Fitting a minibinder to an ASCH domain

A protein surface that mixes arginines, exposed loop backbone and a few greasy side chains poses an awkward chemical problem. A binder has to cover the hydrophobic spots while giving the polar groups partners as good as the water they lose. Here that surface belonged to an ASCH domain-containing protein, and the binder was a 91-residue miniprotein.

Target sequence: MMFSRELRDAVARGEITVSIRLWSRPQVKVGGRYPTAGVLIEVDSLDVLPFSAVTEDDVRASGETDRETLRERAAHSGPIDDATLVYRVEFHVV

Starting binder: EFLEIEVSYGNKPATAELYYEDPEEKLKEFKKMAKKNPKKFVEEVFKLLGIKPKYKKVELVEKYEDENTLGVGFDADEDDFIEIYIEVRKQ

Modelled complex:
């Protein structure tokens, strides 16, 4: 589970705890551990929701300043409108 | 059994189901190639999924694997990245 370069330090410090992913199916498991950003993270929860249901707390926890910036970054693998189903991954640094 | 490949790069996730004679052995081959020759690995996966490469350089940044999975992340050029997930799945 990869992060853009500018977010990696914040992931490694444990400041980022949510990631919004556009996947065709889950690519991580609850309780799974994944190397990223020079650390090991553990997935705490995995949910499917429309992008409109992503909260302002989720935006901040993802390390983005606003919803539209999060939308643009999460759209790396495809366009996202408010009805697009996305994966919300909650995690912590091990 | 088959290999499912998902690529995250550009504006669309791309997926394919590939029916090799021995999908577990093919997964082992992908695991080796991703480490030894990242550029060739990405090129072959992009060919399989019909994705045009718009990058000049790739560098392996993260890799996760277990018996039936490979998850890899690459930096692409100065400011882009590629994720590739491969899993042995049952029909």
């Amino acid at each position: 589970m990869m992060f853009s370069r500018e977010l990696r330090d914040a992931v490694a410090r444990g400041e980022i705890t949510v990631s919004i992913r556009l996947w065709s199916r889950p690519q991580v498991k609850v309780g799974g551990r994944y190397p990223t950003a020079g650390v090991l993270i553990e997935v705490d929860s995995l949910d499917v929701l429309p992008f409109s249901a992503v909260t302002e707390d989720d935006v901040r926890a993802s390390g983005e300043t606003d919803r539209e910036t999060l939308r643009e970054r999460a759209a790396h693998s495809g366009p996202i409108d408010d009805a697009t189903l996305v994966y919300r991954v909650e995690f912590h640094v091990v | 059994e088959f290999l499912e490949i998902e690529v995250s790069y550009g504006n669309k996730p791309a997926t394919a189901e590939l029916y090799y004679e021995d999908p577990e052995e093919k997964l082992k081959e992908f695991k080796k190639m991703a480490k030894k020759n990242p550029k060739k690995f990405v090129e072959e996966v992009f060919k399989l999924l019909g994705i045009k490469p718009k990058y000049k350089k790739v560098e392996l940044v993260e890799k996760y694997e277990d018996e039936n999975t490979l998850g890899v992340g690459f930096d692409a050029d100065e400011d882009d990245f590629i994720e590739i997930y491969i899993e042995v799945r049952k029909q």

All structures and outcomes below were computed predictions, and none was checked by experiment. At each step a script mutated the parent, meaning the best design so far. Residues belong to the binder unless marked as the target's.

1. E4D/E6D/P13A/Y64F trimmed several interface residues. E4 had formed a salt bridge with target R25, and E6 had hydrogen-bonded to target S24 and Q27. P13 had rested on target S77, and Y64 on target Y34 and P35. The variant ranked far worse and could not be placed reliably on the target. Aspartate may have been too short to reach the glutamates' partners, although no mutation was tested separately.

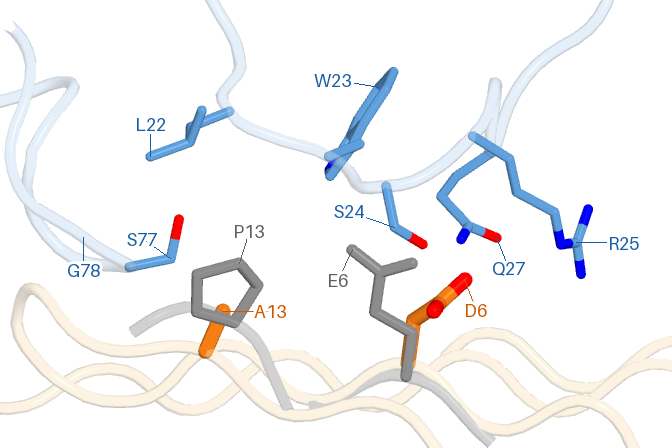
E6D and P13A overlaid on the parent's pose near target S24, Q27 and S77, with old side chains in gray, new ones in orange and target residues in blue. Throughout, dashed lines are the polar contacts of just the one model drawn; only those that persist from model to model count as bonds in the text.

2. K63W put a bulky aromatic ring in place of a lysine that only grazed target P35. It was predicted to be strongly deleterious, leaving no trustworthy binding arrangement. So faint a contact does not explain the result, though tryptophan might have disturbed the strand carrying E62 and Y64.

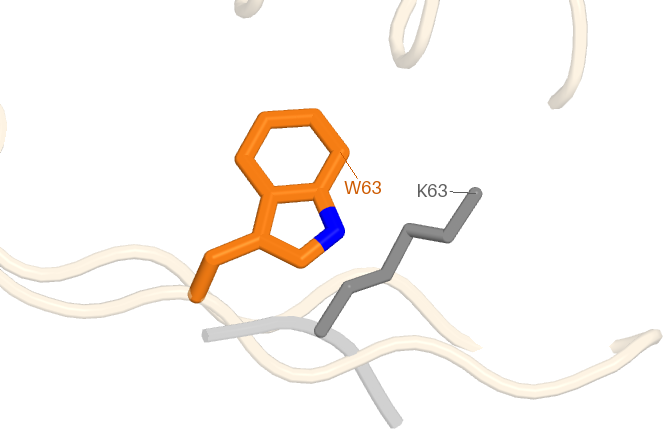
K63W, with no target residue near enough to be drawn.

3. G10N/T15V changed a loop glycine, whose backbone had hydrogen-bonded to that of target S77, and a threonine that brushed target S24. The pair ranked better and became the parent. N10 only skimmed target H76, and V15 stayed in light contact with target S24. Nearby, S8 gained a hydrogen bond to target S77, N11 switched its backbone bond from target G78 to target H76, and K12 lost its backbone bond to target S77. The benefit may have come from this resettling of the loop.

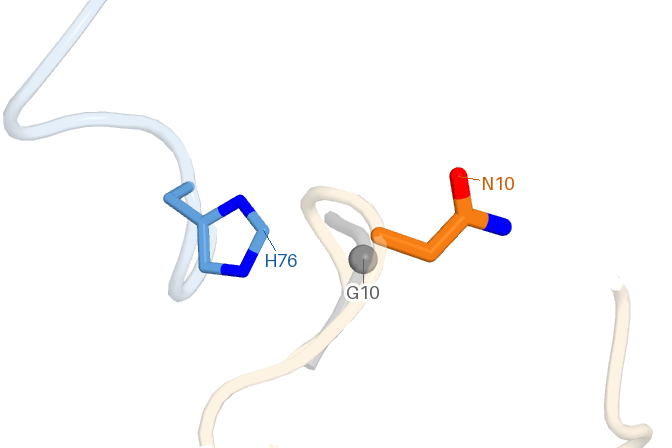
G10N beside target H76.

4. In S8N/Y64L/F74Y/D75Q, the old serine had bonded to target S77, and the tyrosine had lain against target Y34 and P35. F74 had just reached target M2, while D75 had formed salt bridges with target R5 and R8. The combination came out far behind in the prediction, with no dependable placement. Losing the charge at 75 or the ring at 64 could have mattered, but the causes could not be separated.

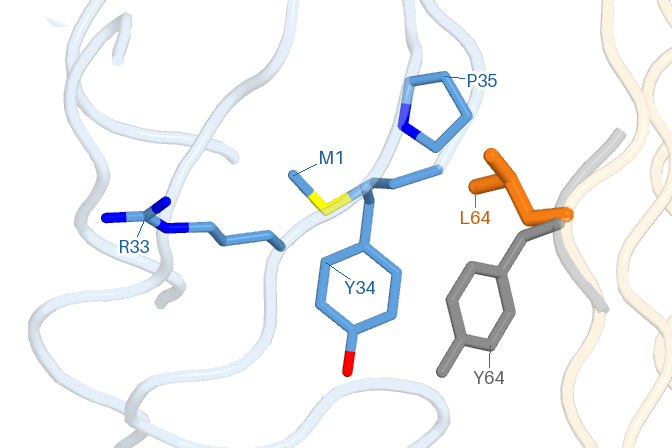
Y64L overlaid on the parent's pose near target Y34 and P35.

5. D75G/R89Y removed the aspartate paired with target R5 and R8 and replaced an arginine lying against the like-charged target R25. This variant ranked far worse, and its position on the target was uncertain. Any relief from repulsion at 89 was perhaps outweighed by lost salt bridges, or by putting flexible glycine in a strand.

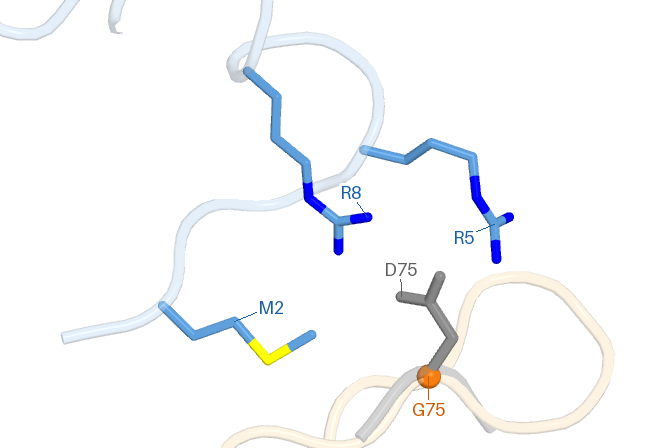
D75G overlaid on the parent's pose near target R5 and R8.

6. E83K reversed the charge of a residue that had formed a salt bridge with target R21, leaned on target M2 and hydrogen-bonded to that methionine's backbone. The mutation was predicted to be highly deleterious, and no convincing complex emerged. Lysine's charged amine cannot accept a hydrogen bond and would probably repel the arginine, which suggested that this spot needed a carboxylate.

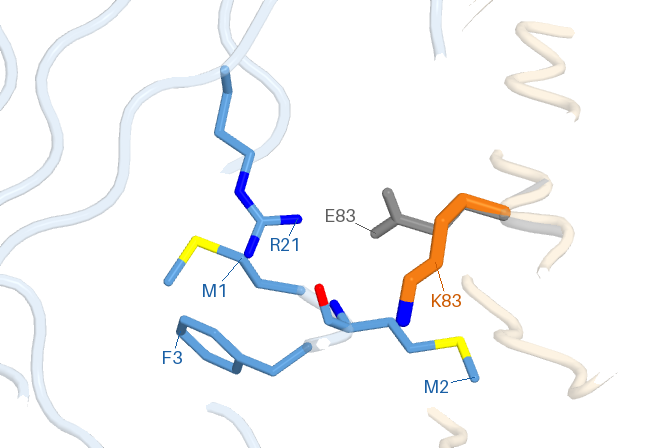
E83K overlaid on the parent's pose near target M2 and R21.

7. F81M swapped a rigid ring for a flexible hydrophobic chain. F81 had nestled against target M2, S4 and H76, with a backbone hydrogen bond to the histidine. The variant came out ahead in the prediction and was carried forward. M81 kept all those contacts, while S8 gained a backbone hydrogen bond to target H76 and N11 settled against target P79. Methionine may have filled the same space while letting the nearby loop fit more comfortably.

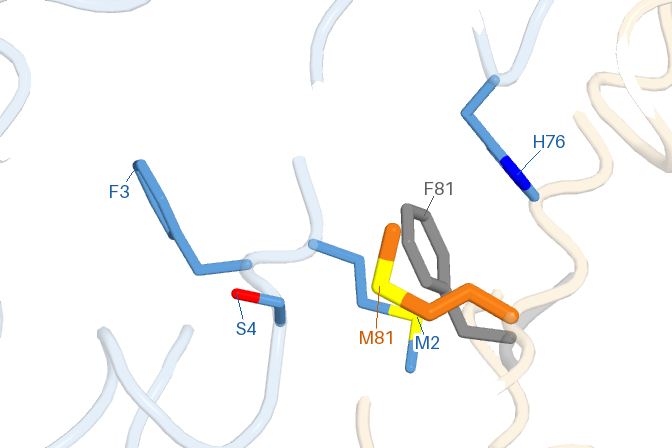
F81M among target M2, S4 and H76.

8. N11R/P13G/F41A/T69V combined changes at and away from the interface. N11 had bonded backbone to backbone with target H76 and touched target G78 and P79. P13 had by now only brushed that target loop, and neither F41 nor T69 had a steady target contact. The set was predicted to be beneficial and became the parent. R11 lay along target E72, hydrogen-bonded to its backbone and made a main-chain bond with target G78, while G13 made one with target S77. In exchange, S8 lost its hydrogen bonds to target H76 and S77, and M81 its bond to target H76. Arginine's reach and glycine's freedom plausibly improved the pairing with this loop, although the other mutations may have contributed.

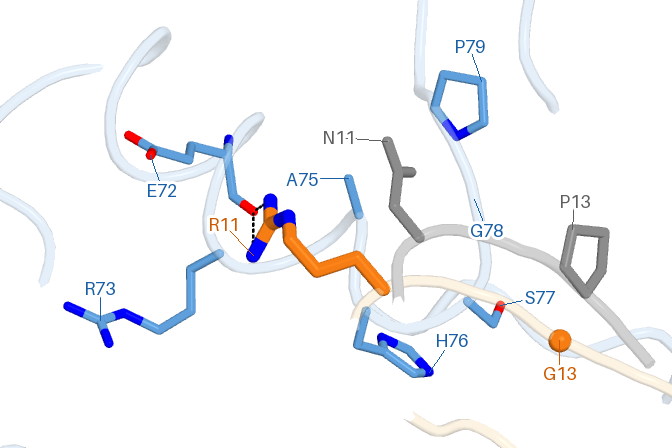
N11R and P13G beside target E72, H76, S77 and G78.

9. N10G/A76G/E78N/M81F undid two earlier mutations and added two new ones. N10 had no lasting target contact, A76 had grazed target R5, and the backbone of E78 had bonded to that arginine. M81 had sat against target M2 and S4. The result ranked far worse. G76 and N78 made no steady contact, while F81 touched target M2, F3 and S4. V61 shifted from target M2 to target R8, and E62 traded its bond to target M1 for interactions with target R8 and A37. The sheet seemed to have slipped, perhaps because its hold on target R5 was gone.

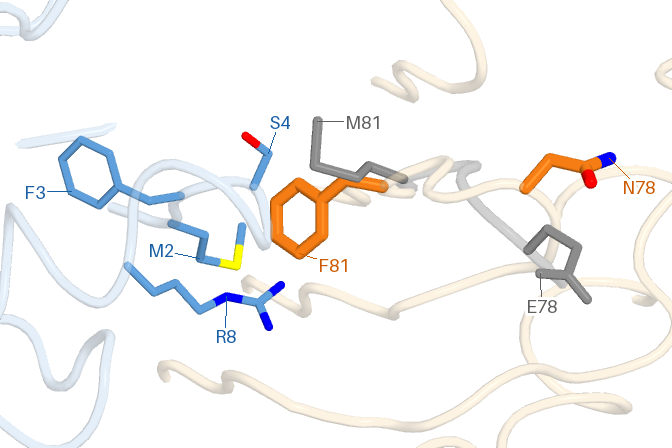
M81F and E78N with target M2, F3, S4 and R8.

10. R11N restored asparagine where arginine had bonded to the backbones of target E72 and G78. It was predicted to be strongly deleterious. N11 made only glancing contact with target A75 through G78, probably lacking the reach to engage target E72. Earlier parents had managed with asparagine, so arginine's importance may have depended on the mutations that arrived with it.

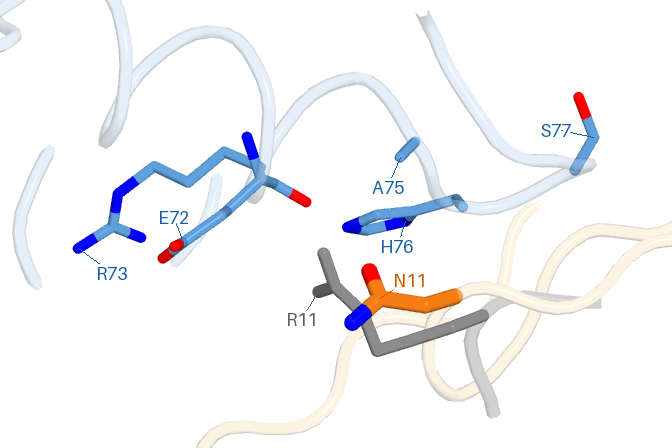
R11N near target E72, A75, H76 and S77.

11. E6K/D79S altered two acids. E6 had rested on target W23 and S24 and hydrogen-bonded to target S24 and Q27, whereas D79 had scarcely met target R5. The variant fell far behind in the prediction and had no reliable docking position. E6K was the likelier cause, since lysine cannot stand in for glutamate as a hydrogen-bond acceptor, but it was not tested alone.

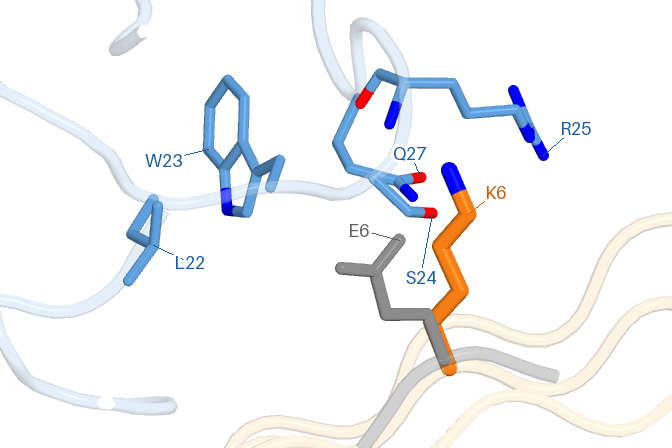
E6K overlaid on the parent's pose near target W23, S24 and Q27.

12. R11E/Y85L replaced the arginine that held target E72 and G78, along with a tyrosine lying against target W23 and Q27. The pair ranked far worse, and the complex could not be modelled with confidence. A glutamate side chain cannot donate arginine's hydrogen bond and might have repelled target E72. Leucine may also have covered the target tryptophan less well.

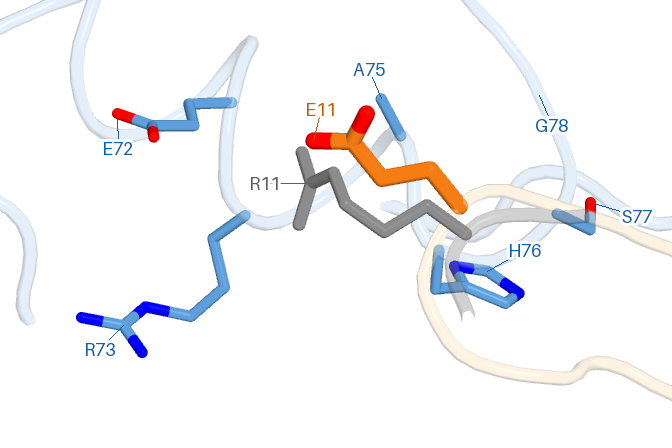
R11E overlaid on the parent's pose near target E72 and G78.

13. F74Y added a hydroxyl to a ring that had only marginal contact with target M2. It was predicted to be highly deleterious, with no well-defined binding mode. The contacts offered no explanation, though a polar group might have upset the binder's own packing. This mutation could therefore also have contributed to the result of step 4.

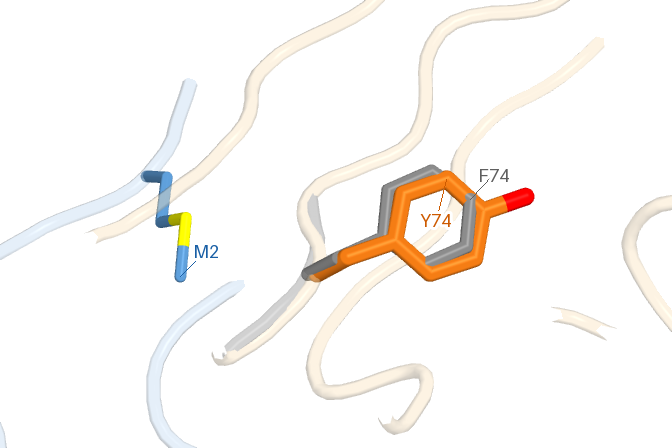
F74Y overlaid on the parent's pose near target M2.

14. E4Y/R11N/V15T/Y64F spanned the interface. E4 had paired with target R25, R11 had bonded to target E72 and G78, V15 had brushed target S24, and Y64 had covered target Y34 and P35. The variant came out far behind in the prediction and sat differently on the target. Y4 grazed target R8, N11 grazed target G32 and R33, and T15 had no steady contact. F64 moved onto target M2, F3, S4 and H76. Losing polar anchors may have let the binder reorient, and R11N alone had already been costly.

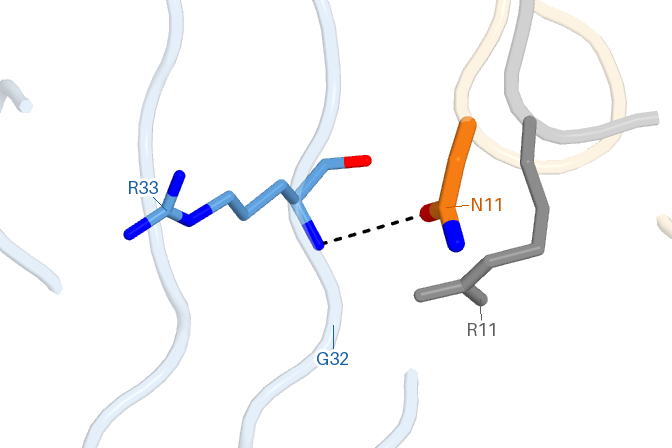
R11N near target G32 and R33, with the parent overlaid on the variant's pose.

15. E6D/D79E kept both charges but changed their reach. It shortened the acid that had bonded to target S24 and Q27 and lengthened the one at the edge of target R5. The design ranked far worse and gave no credible placement. Together with steps 1 and 11, this suggested that position 6 needed glutamate's length as well as its charge, although each of those variants carried other mutations too.

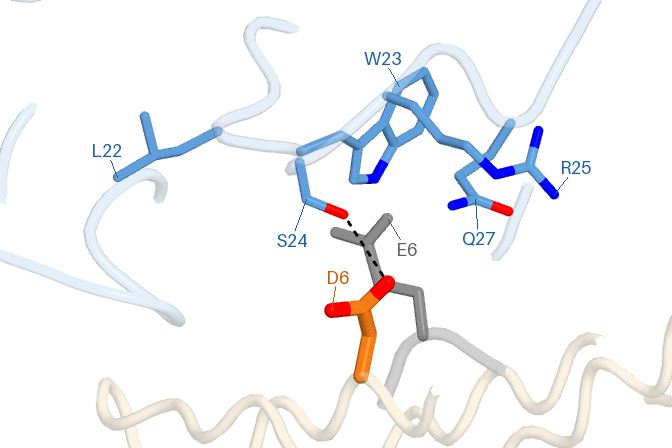
E6D near target W23, S24 and Q27.

16. E4S/R11Y/E78G/Y85F changed E4, the partner of target R25, and R11, the partner of target E72 and G78. E78 had bonded through its backbone to target R5, and Y85 had touched target W23 and Q27. The set was predicted to be strongly deleterious. S4 made a hydrogen bond in place of the salt bridge, and Y11 lay on target E72 and R73 without arginine's hydrogen bonds. G78 and F85 preserved their predecessors' contacts. G13 switched its backbone bond from target S77 to target H76, S8 and V61 lost packing, and A76 and D79 gained backbone bonds to target R5. The mutations at 4 and 11 seemed the likeliest causes.

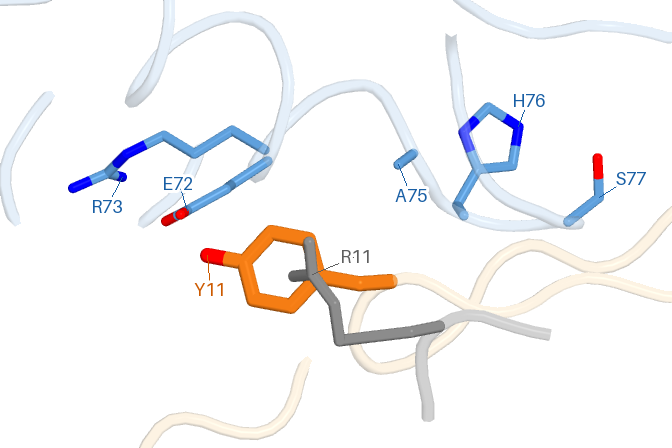
R11Y beside target E72 and R73.

The best design came from step 8 and carried G10N/N11R/P13G/T15V/F41A/T69V/F81M. It ranked far better than the start, and its interface was predicted with confidence.

Final binder: EFLEIEVSYNRKGAVAELYYEDPEEKLKEFKKMAKKNPKKAVEEVFKLLGIKPKYKKVELVEKYEDENVLGVGFDADEDDMIEIYIEVRKQ

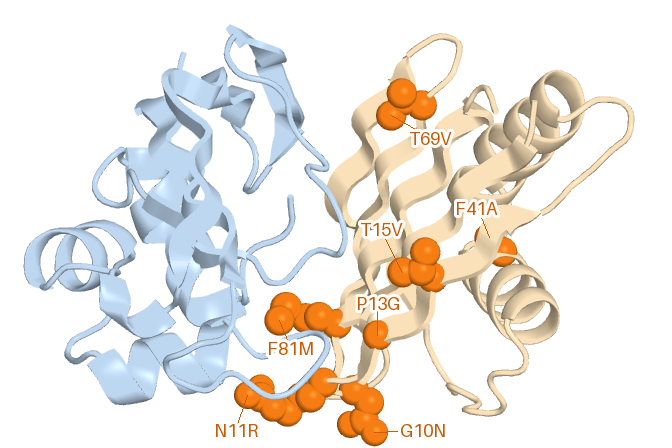
The whole final complex, with the target in pale blue, the binder in pale orange and side chains that differ from the start as orange spheres.

For this target, the predictions favored a sheet that met arginines with acids: E4 and E87 for target R25, D75 for target R5 and R8, and E83 for target R21. Glutamates also reached neutral polar groups, with E6 at target S24 and Q27, and E62 at target T36 and the backbone of target M1 and M2. Hydrophobic V61 and M81 covered target M2, and methionine ranked above phenylalanine at 81. Aromatic Y64 lay on target Y34 and P35, and Y85 on target W23. Along the target stretch from E72 to G78, the favored arrangement was a long hydrogen-bond donor, R11, accompanied by backbone pairing from G13.

The clearest things to avoid, judging by single mutations, were lysine at 83, asparagine at 11 in the final loop, tryptophan at 63 and tyrosine at 74, even though those last two positions hardly touched the target. More tentatively, the predictions for combined mutations favored keeping both the length and the charge of the acids at 4, 6 and 75.